The target was a peptidylprolyl isomerase from a bilaterian animal, an enzyme that interconverts the cis and trans forms of peptide bonds preceding proline. The binder was a 115-residue nanobody, and both chains are numbered sequentially rather than by an antibody scheme.

Target sequence: MGVNVEVLSPGDGQTYPKTGQTVVVHYTGTLANGKKFDSSRDRGVPFKFKIGKGEVIKGWDQGVAQMCVGERARLTCPPEVAYGPRGHPGVIPPNATLIFDVELLKVE

Starting nanobody: QVQLQESGGGLVQAGGSLRLSCAVSGITFIISVAYWYRQAPGKQRELVAIIISSGRTEYADSAKGRFTISRDNTKNTVYLQMDNLKPEDTAVYYCNALINLREYWGQGTQVTVSS

Predicted structure:
Amino acid sequence: MGVNVEVLSPGDGQTYPKTGQTVVVHYTGTLANGKKFDSSRDRGVPFKFKIGKGEVIKGWDQGVAQMCVGERARLTCPPEVAYGPRGHPGVIPPNATLIFDVELLKVE
Amino acid sequence: QVQLQESGGGLVQAGGSLRLSCAVSGITFIISVAYWYRQAPGKQRELVAIIISSGRTEYADSAKGRFTISRDNTKNTVYLQMDNLKPEDTAVYYCNALINLREYWGQGTQVTVSS
């Protein structure tokens, strides 16, 4: 089962990231129960990563690739595309589905 | 580029102490959570200790009372103080950290406790 991408606000409909490009996002991550575990918005600094290179969880490499610049989307990442049965003890429970509100700001 | 580098392992007699260090380089953000894991030959990797950004710690039963995880945010370094070491503590010890969305592992440091 893969990532679900639900559009919250449309983007330019044209500029999609390609594998290896640097993407610039803002995000807020919550557990299925609504508890926030991380947010670039709280830090006030956008997050950058090279898409399709395994720098982030699989759900992000797959989900952000489906977004265009300016788009805001909800990514629902079941455990098999997130942190699996291990999770991250103390922060992410085992077998957790993670929900991300992601805004794709820029492709560089 | 973020890198985790463990140090402080080695050979020690039972009852002795070691302090492991995990230096985190290449970051501008505070570590969200850090872990020490260990893996003895022929065994599964097991969690030893957790420290989260708030300073809260948790320990495996095998480590309670003997090991102390701590951090120094000014040096971006996580420590594992290991006291009253036993031969059963012999393993490769790994530093693991979650920094934003990214998980990082060190290469491991060997701890050998002789009887």

The site on the target comprised Y27, F37, D38, F47, K48 and F100 on strands, R43 and W60 in helices, and loop residues G54 to I57, Y83 and H88 to I92. All structures and judgements of binding were computed, and none was tested by experiment. At each step a script mutated the best design so far, beginning with a nanobody that could not be placed on the target with confidence.

## Step 1: L98N/L101I/R102A

The CDR3 mutations L98N/L101I/R102A ranked lower than the starting design. They made one leucine polar, reshaped another and removed a positive charge. Neither design had a reliable pose, so no contacts could explain the difference, and the starting sequence was retained.

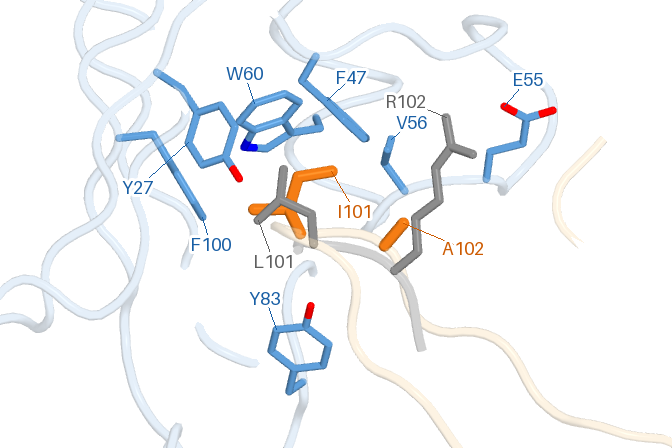
L101I and R102A near target Y27, V56, W60 and Y83, with old side chains in gray, new ones in orange and target residues in blue. In every panel, a dashed line is a polar contact in that particular model; the discussion ignores those that don't recur across predictions.

## Step 2: N100S/E103D

N100S/E103D, which shortened two CDR3 side chains, was predicted to boost binding and became the best design so far. The nanobody now adopted a defined pose. Its S100 lay against target F47, while its D103 formed a salt bridge with target R86 and both touched and hydrogen-bonded to target H88. The shorter side chains may have let the loop settle onto the site, although neither mutation was tested alone.

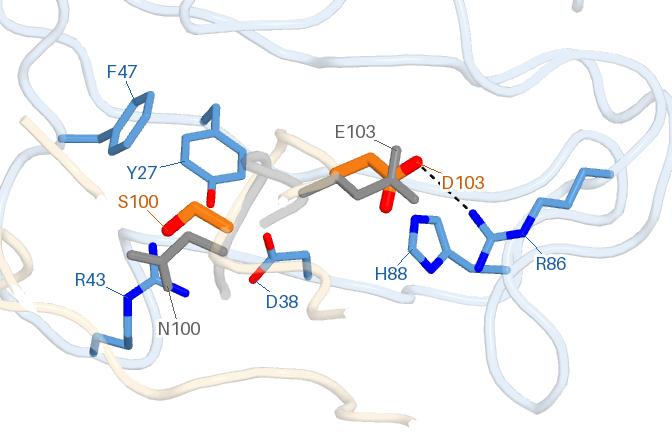
N100S and E103D with target Y27, F47, R86 and H88.

## Step 3: F29G/L101I/R102Y

F29G/L101I/R102Y left predicted affinity about the same and was not kept. In CDR1, glycine gave up the contact of F29 with target F47. In CDR3, isoleucine preserved the contacts of L101 and added target Y27 and I57. Tyrosine at 102 still met target E55 and V56, but lacked the arginine's hydrogen bond to the backbone of target G54. Gains and losses may have cancelled, or each may have mattered little.

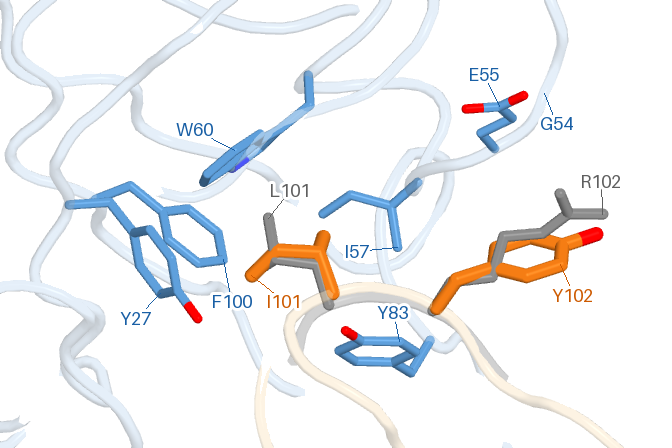
L101I and R102Y with target Y27, G54, E55, I57 and W60.

## Step 4: N96Y/A97Q/D103Y

With N96Y/A97Q/D103Y in CDR3, the modelled interaction got weaker. Previously, binder N96 had hydrogen-bonded to target R86, A97 had grazed target H88, and D103 had engaged both. The variant could no longer be placed reliably. Three larger side chains, together with the loss of the acid, plausibly crowded or mismatched this polar patch.

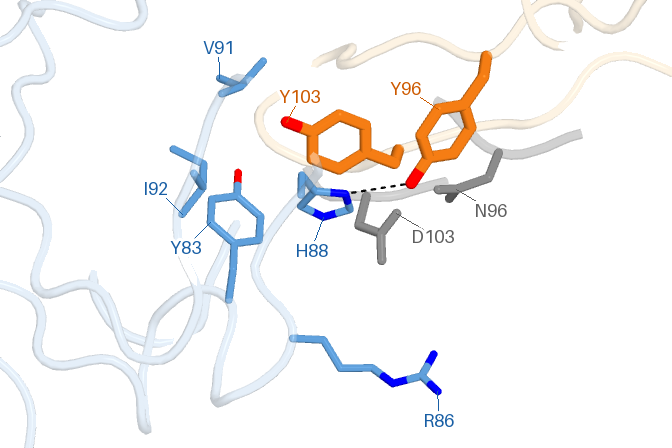
N96Y and D103Y with target Y83, R86 and H88.

## Step 5: L98F/R102S

The L98F/R102S variant was a poorer predicted binder, and its pose was uncertain. Binder L98 had rested against the rings of target Y83 and H88, where a rigid phenylalanine may have fitted less well. Binder R102 had run along target G54, E55 and V56, a stretch that serine was probably too short to cover. Either change could have been responsible.

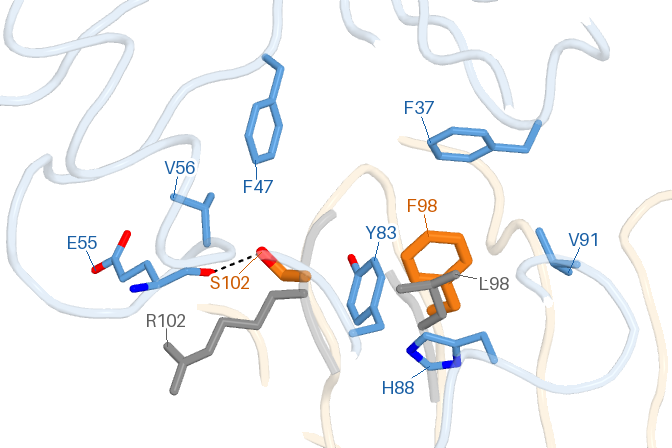
L98F and R102S with target E55, V56, Y83 and H88.

## Step 6: N96M/R102F

Predicted affinity fell with N96M/R102F, and no dependable pose remained. Both mutations put hydrophobic groups in place of hydrogen-bonding side chains: binder N96 had bonded to target R86, and binder R102 to the backbone of target G54. Losing those polar partners was a plausible cause, though their separate contributions were unresolved.

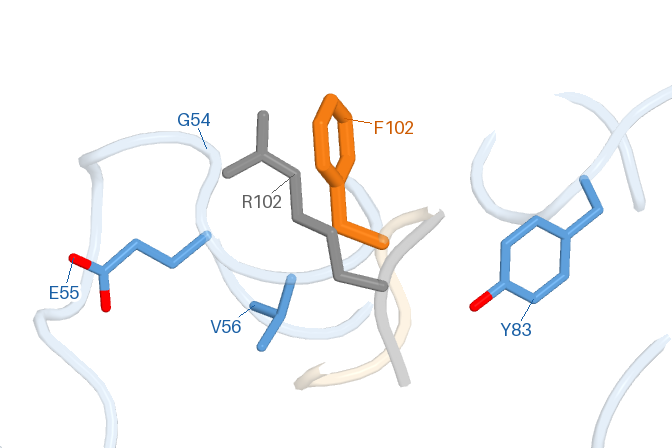
R102F with target G54, E55, V56 and Y83.

## Step 7: S100Q

S100Q made no appreciable difference to predicted binding, so serine stayed. Glutamine lay against target F47 as serine had, while binder F29 lost its own contact with that ring. This CDR3 position therefore appeared to tolerate a longer polar side chain without profiting from it.

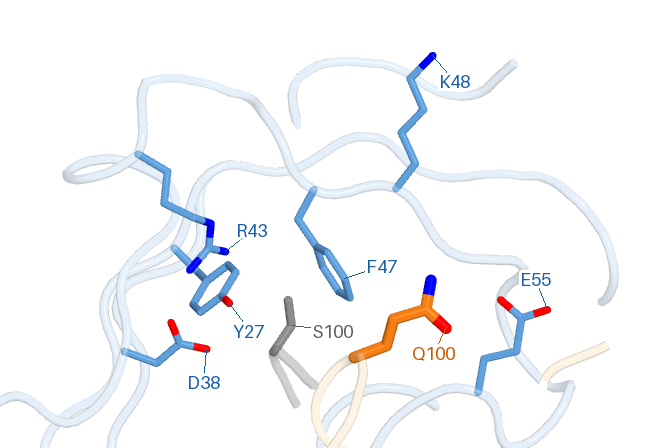
S100Q with target Y27, D38, R43 and F47.

## Step 8: L101K

The single mutation L101K was predicted to diminish binding. Leucine had sat among target V56, W60 and F100, with its backbone hydrogen-bonded to target Y83, whereas the lysine variant had no trustworthy pose. The likely reason was the cost of burying a charge in a hydrophobic, largely aromatic pocket.

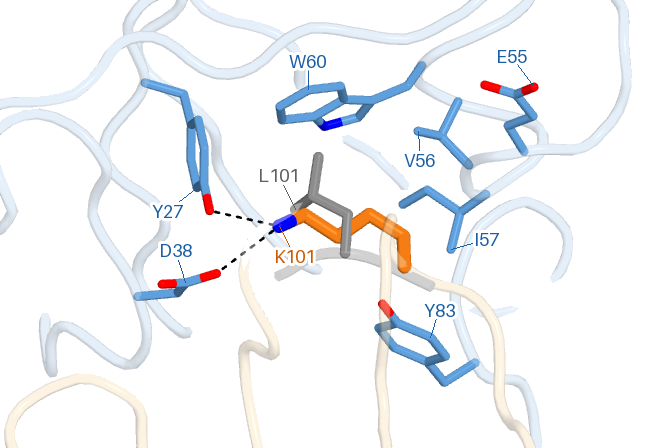
L101K with target Y27, V56, I57, W60 and Y83.

## Step 9: L101I

On its own, L101I ranked about level with the best design so far and was not adopted. Isoleucine kept the contacts with target V56, W60 and F100 and the backbone hydrogen bond to target Y83, and it also reached target Y27. The pocket seemed to accept either aliphatic isomer, and the added contact brought no clear benefit.

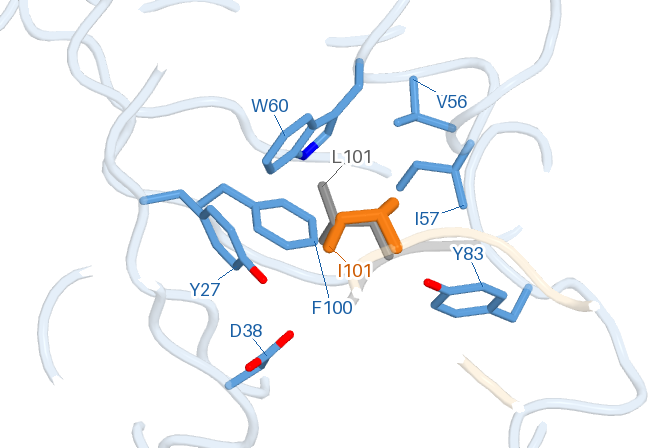
L101I with target Y27, V56, W60, Y83 and F100.

## Step 10: L98Y/D103Y

L98Y/D103Y weakened the modelled interaction and left the nanobody's placement in doubt. Both original side chains had touched target H88, with binder L98 also meeting target Y83 and binder D103 pairing with target R86. Two tyrosines may have been too bulky around that histidine, and neither could supply the salt bridge.

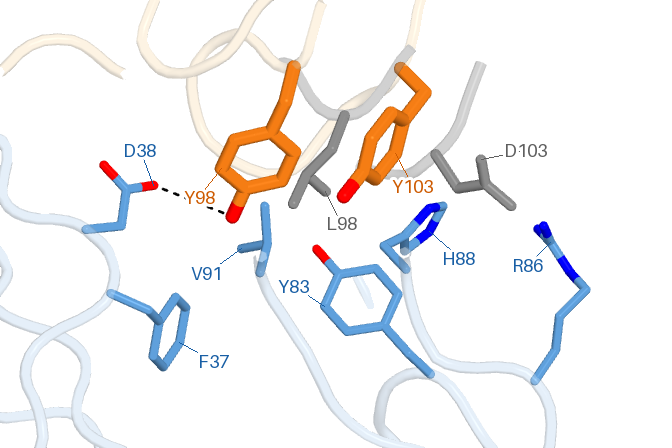
L98Y and D103Y with target Y83, R86, H88 and V91.

## Step 11: F29H/Y35F/L98E

F29H/Y35F/L98E ranked far lower, with no credible pose. In CDR1, F29 had contacted target F47, and Y35 had lain against target H88 and P89, hydrogen-bonding to the former and to the backbone of the latter. Phenylalanine lacked the hydroxyl for such bonds, while glutamate at 98 put a charge where leucine had met target Y83 and H88. Both were plausible penalties, but the three mutations were not separated.

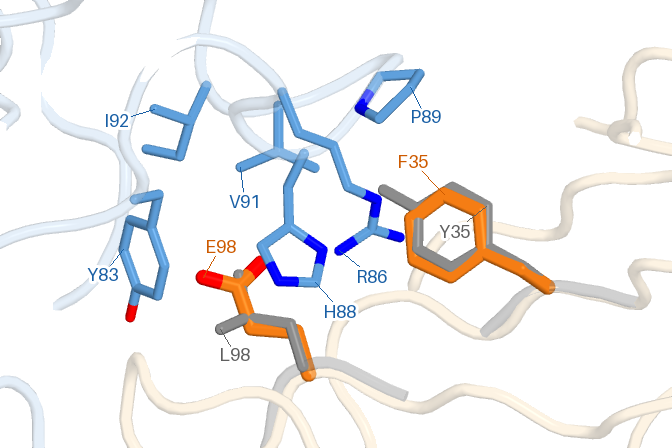
Y35F and L98E, laid onto the earlier design's pose, with target Y83, R86, H88 and P89.

## Step 12: S32L/I52L/L101I

Predicted affinity rose with S32L/I52L/L101I, and all three mutations were carried forward. In CDR1, leucine at 32 rested against target D38, which serine had only brushed. In CDR2, residue 52 stayed marginal, skimming target G90 as well as V91. Binder I101 contacted target Y27, F47, V56, I57 and W60, though not F100, and kept the backbone bond to Y83.

Elsewhere, binder S100 gained a hydrogen bond to target Y27, binder D103 lost its hydrogen bond to target H88, and binder R102 lost close packing with target G54 and V56. Because L101I alone had been neutral, the fuller contact at 32 was an attractive explanation, though not an isolated one.

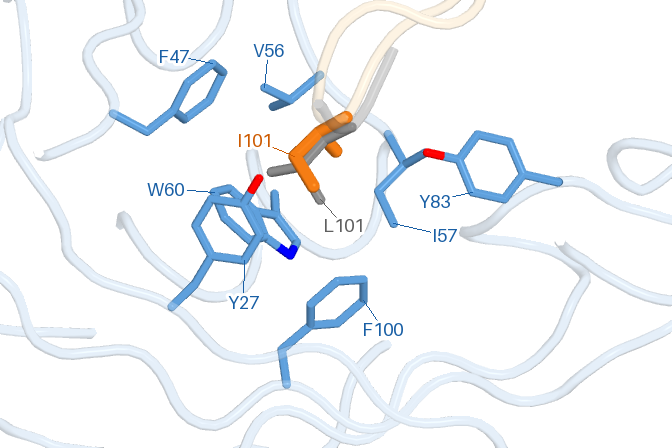
L101I with target Y27, F47, V56, I57, W60 and Y83.

## Step 13: F29R

F29R gave a better predicted binder and was kept. In the preceding design, this CDR1 phenylalanine had touched target R43 and F47. Arginine retained only F47, and the hydrogen bond from binder S100 to target Y27 disappeared. The contacts did not explain the gain, but an aromatic ring at 29 was evidently unnecessary.

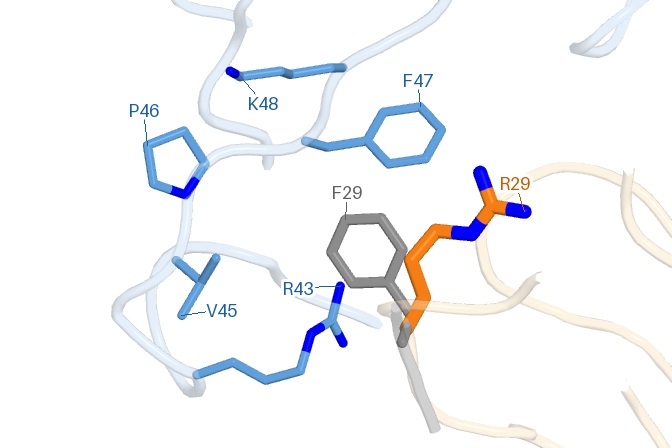
F29R with target R43, F47 and K48.

## Step 14: R29G

R29G strengthened the modelled interaction and became the best design so far. Glycine made no persistent contact where arginine had met target F47, and binder L47 and I50 also ceased to press against target P89. Again the contacts offered no direct explanation. Glycine may have allowed CDR1 a more comfortable conformation, a benefit that the accompanying mutations or different background could have hidden in step 3.

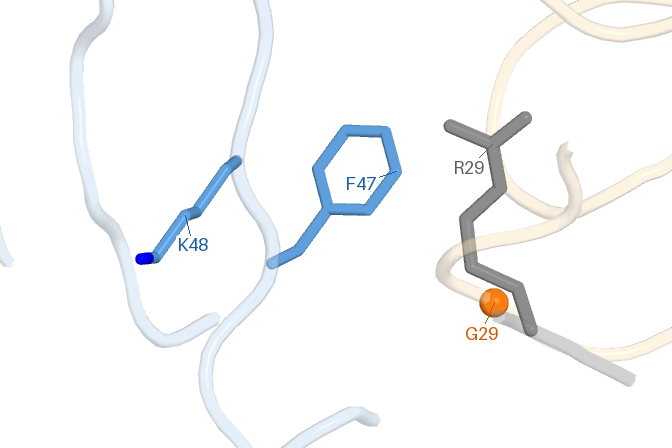
R29G with target F47 and K48.

## Step 15: T28N/L32G/L98F

Predicted affinity fell sharply with T28N/L32G/L98F, and the pose became unreliable. Binder T28 had only skirted target F47 and K48, so the likelier causes were the loss of L32 against target D38 and the enlargement of L98 beside target Y83 and H88. An aromatic residue at 98 had also accompanied the declines in steps 5 and 10, although never as the sole change.

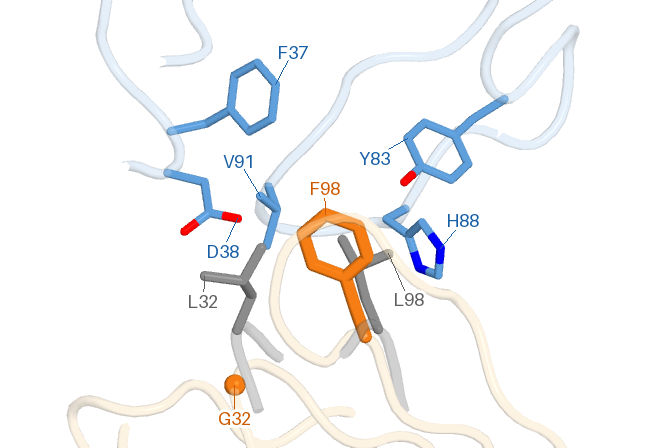
L32G and L98F with target F37, D38, Y83 and H88.

## Step 16: L32F

L32F alone produced a far poorer predicted binder. Phenylalanine still lay against target D38, and binder Y35 and D103 even gained hydrogen bonds to target H88. Those contacts did not account for the drop. One possibility was that a flat, rigid ring suited the space beside D38 less well than leucine.

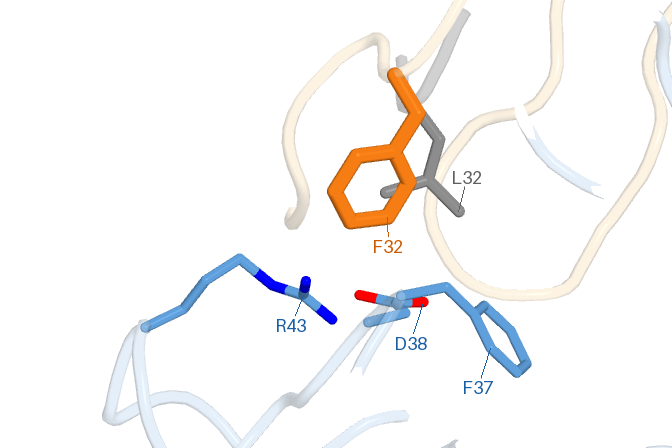
L32F with target F37, D38 and R43.

## Step 17: L32W

L32W was predicted to diminish binding greatly. Tryptophan reached target F37 as well as D38, binder Y35 gained a hydrogen bond to target H88, and binder I50 and I101 picked up target P89 and F100, respectively. More contacts thus did not mean a better design. With step 16, this suggested that position 32 accommodated aromatic bulk poorly, and leucine remained.

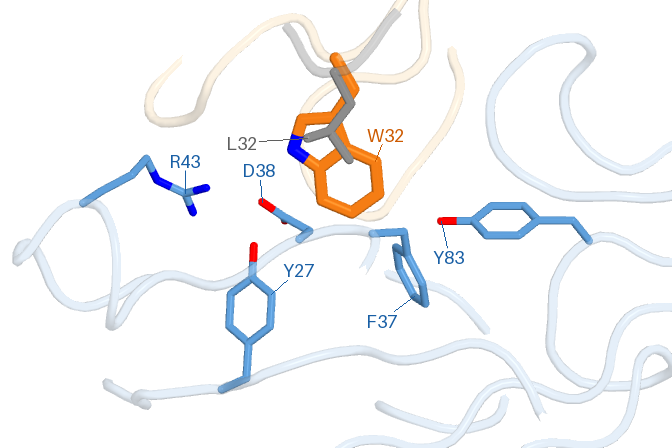
L32W with target Y27, F37, D38 and R43.

## Step 18: L32T/I101L/D103E

The modelled interaction got much weaker with L32T/I101L/D103E. Threonine at 32 made only glancing contact with target F37, D38 and V91. Leucine at 101 regained target F100 but lost Y27, F47 and I57. Glutamate at 103 added a salt bridge to target R86, whereas the aspartate had by then only rested against H88. Since the two isomers at 101 had been comparable in step 9, poorer packing at 32 was the leading suspect, though untested on its own.

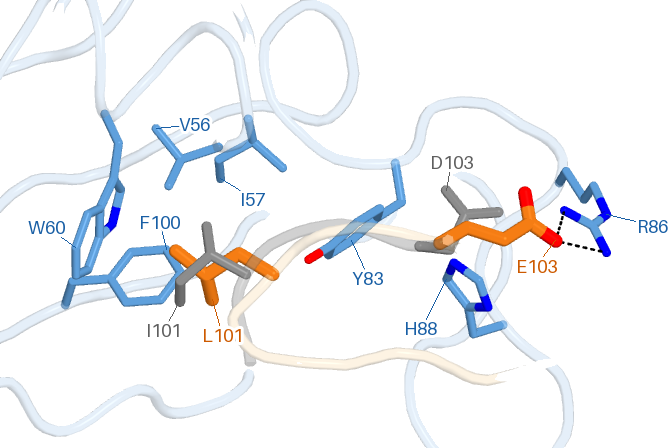
I101L and D103E with target V56, W60, R86, H88 and F100.

## Step 19: T28K/I30Y/D103G

T28K/I30Y/D103G ranked higher and was adopted. Lysine at 28, like threonine, only grazed target F47 and K48. Tyrosine at 30 took over the isoleucine's contact with target R43, where an aromatic ring could interact favorably with the guanidinium group. Glycine at 103 barely reached target H88, suggesting that the acid was dispensable in this background. The gain could not be assigned to any one mutation.

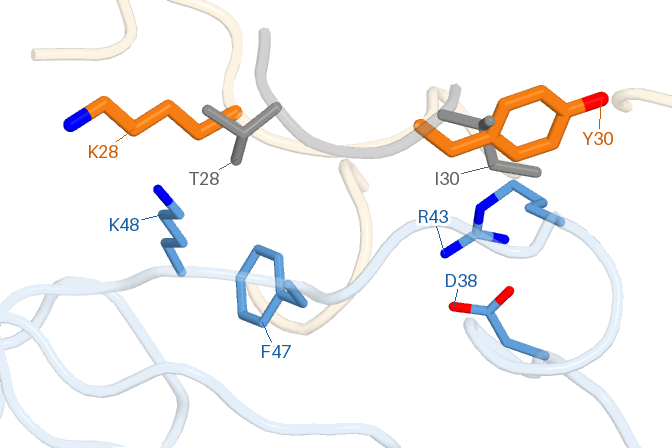
T28K and I30Y with target D38, R43, F47 and K48.

## The resulting design and the target's preferences

The design from step 19 was the best overall. It ranked far higher than the start and had a confidently predicted interface, carrying T28K/F29G/I30Y/S32L/I52L/N100S/L101I/E103G.

Final nanobody: QVQLQESGGGLVQAGGSLRLSCAVSGIKGYILVAYWYRQAPGKQRELVAIILSSGRTEYADSAKGRFTISRDNTKNTVYLQMDNLKPEDTAVYYCNALISIRGYWGQGTQVTVSS

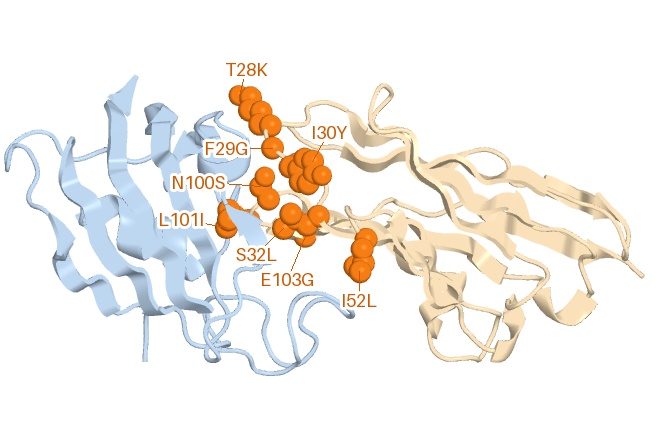
The whole final complex, with the target in pale blue, the binder in pale orange and side chains that differ from the start as orange spheres.

In CDR3, the predictions favored isoleucine or leucine at 101, seated in the target's hydrophobic pocket around V56 and W60 with a backbone hydrogen bond to Y83. Beside it, serine or glutamine at 100 suited target F47. Binder L98 lay against target Y83 and H88, and binder R102 contacted target E55 and V56 while bonding to the G54 backbone, although these two positions were only ever changed alongside others.

In CDR1, the predictions favored leucine at 32 against target D38 and glycine at 29. The interface was completed by binder Y30 on target R43, binder V33 on target V91, and binder Y35 on target H88 and P89, with a hydrogen bond to the P89 backbone.

The clearest things to avoid were lysine at 101 and aromatic side chains at 32. Combined mutations also argued, less firmly, against small residues at 32, aromatic or polar replacements at 98, larger residues at 96, tyrosine at 103 and removal of the Y35 hydroxyl. Overall, the predictions favored aliphatic side chains of the right size at 32, 98 and 101 over simply accumulating contacts.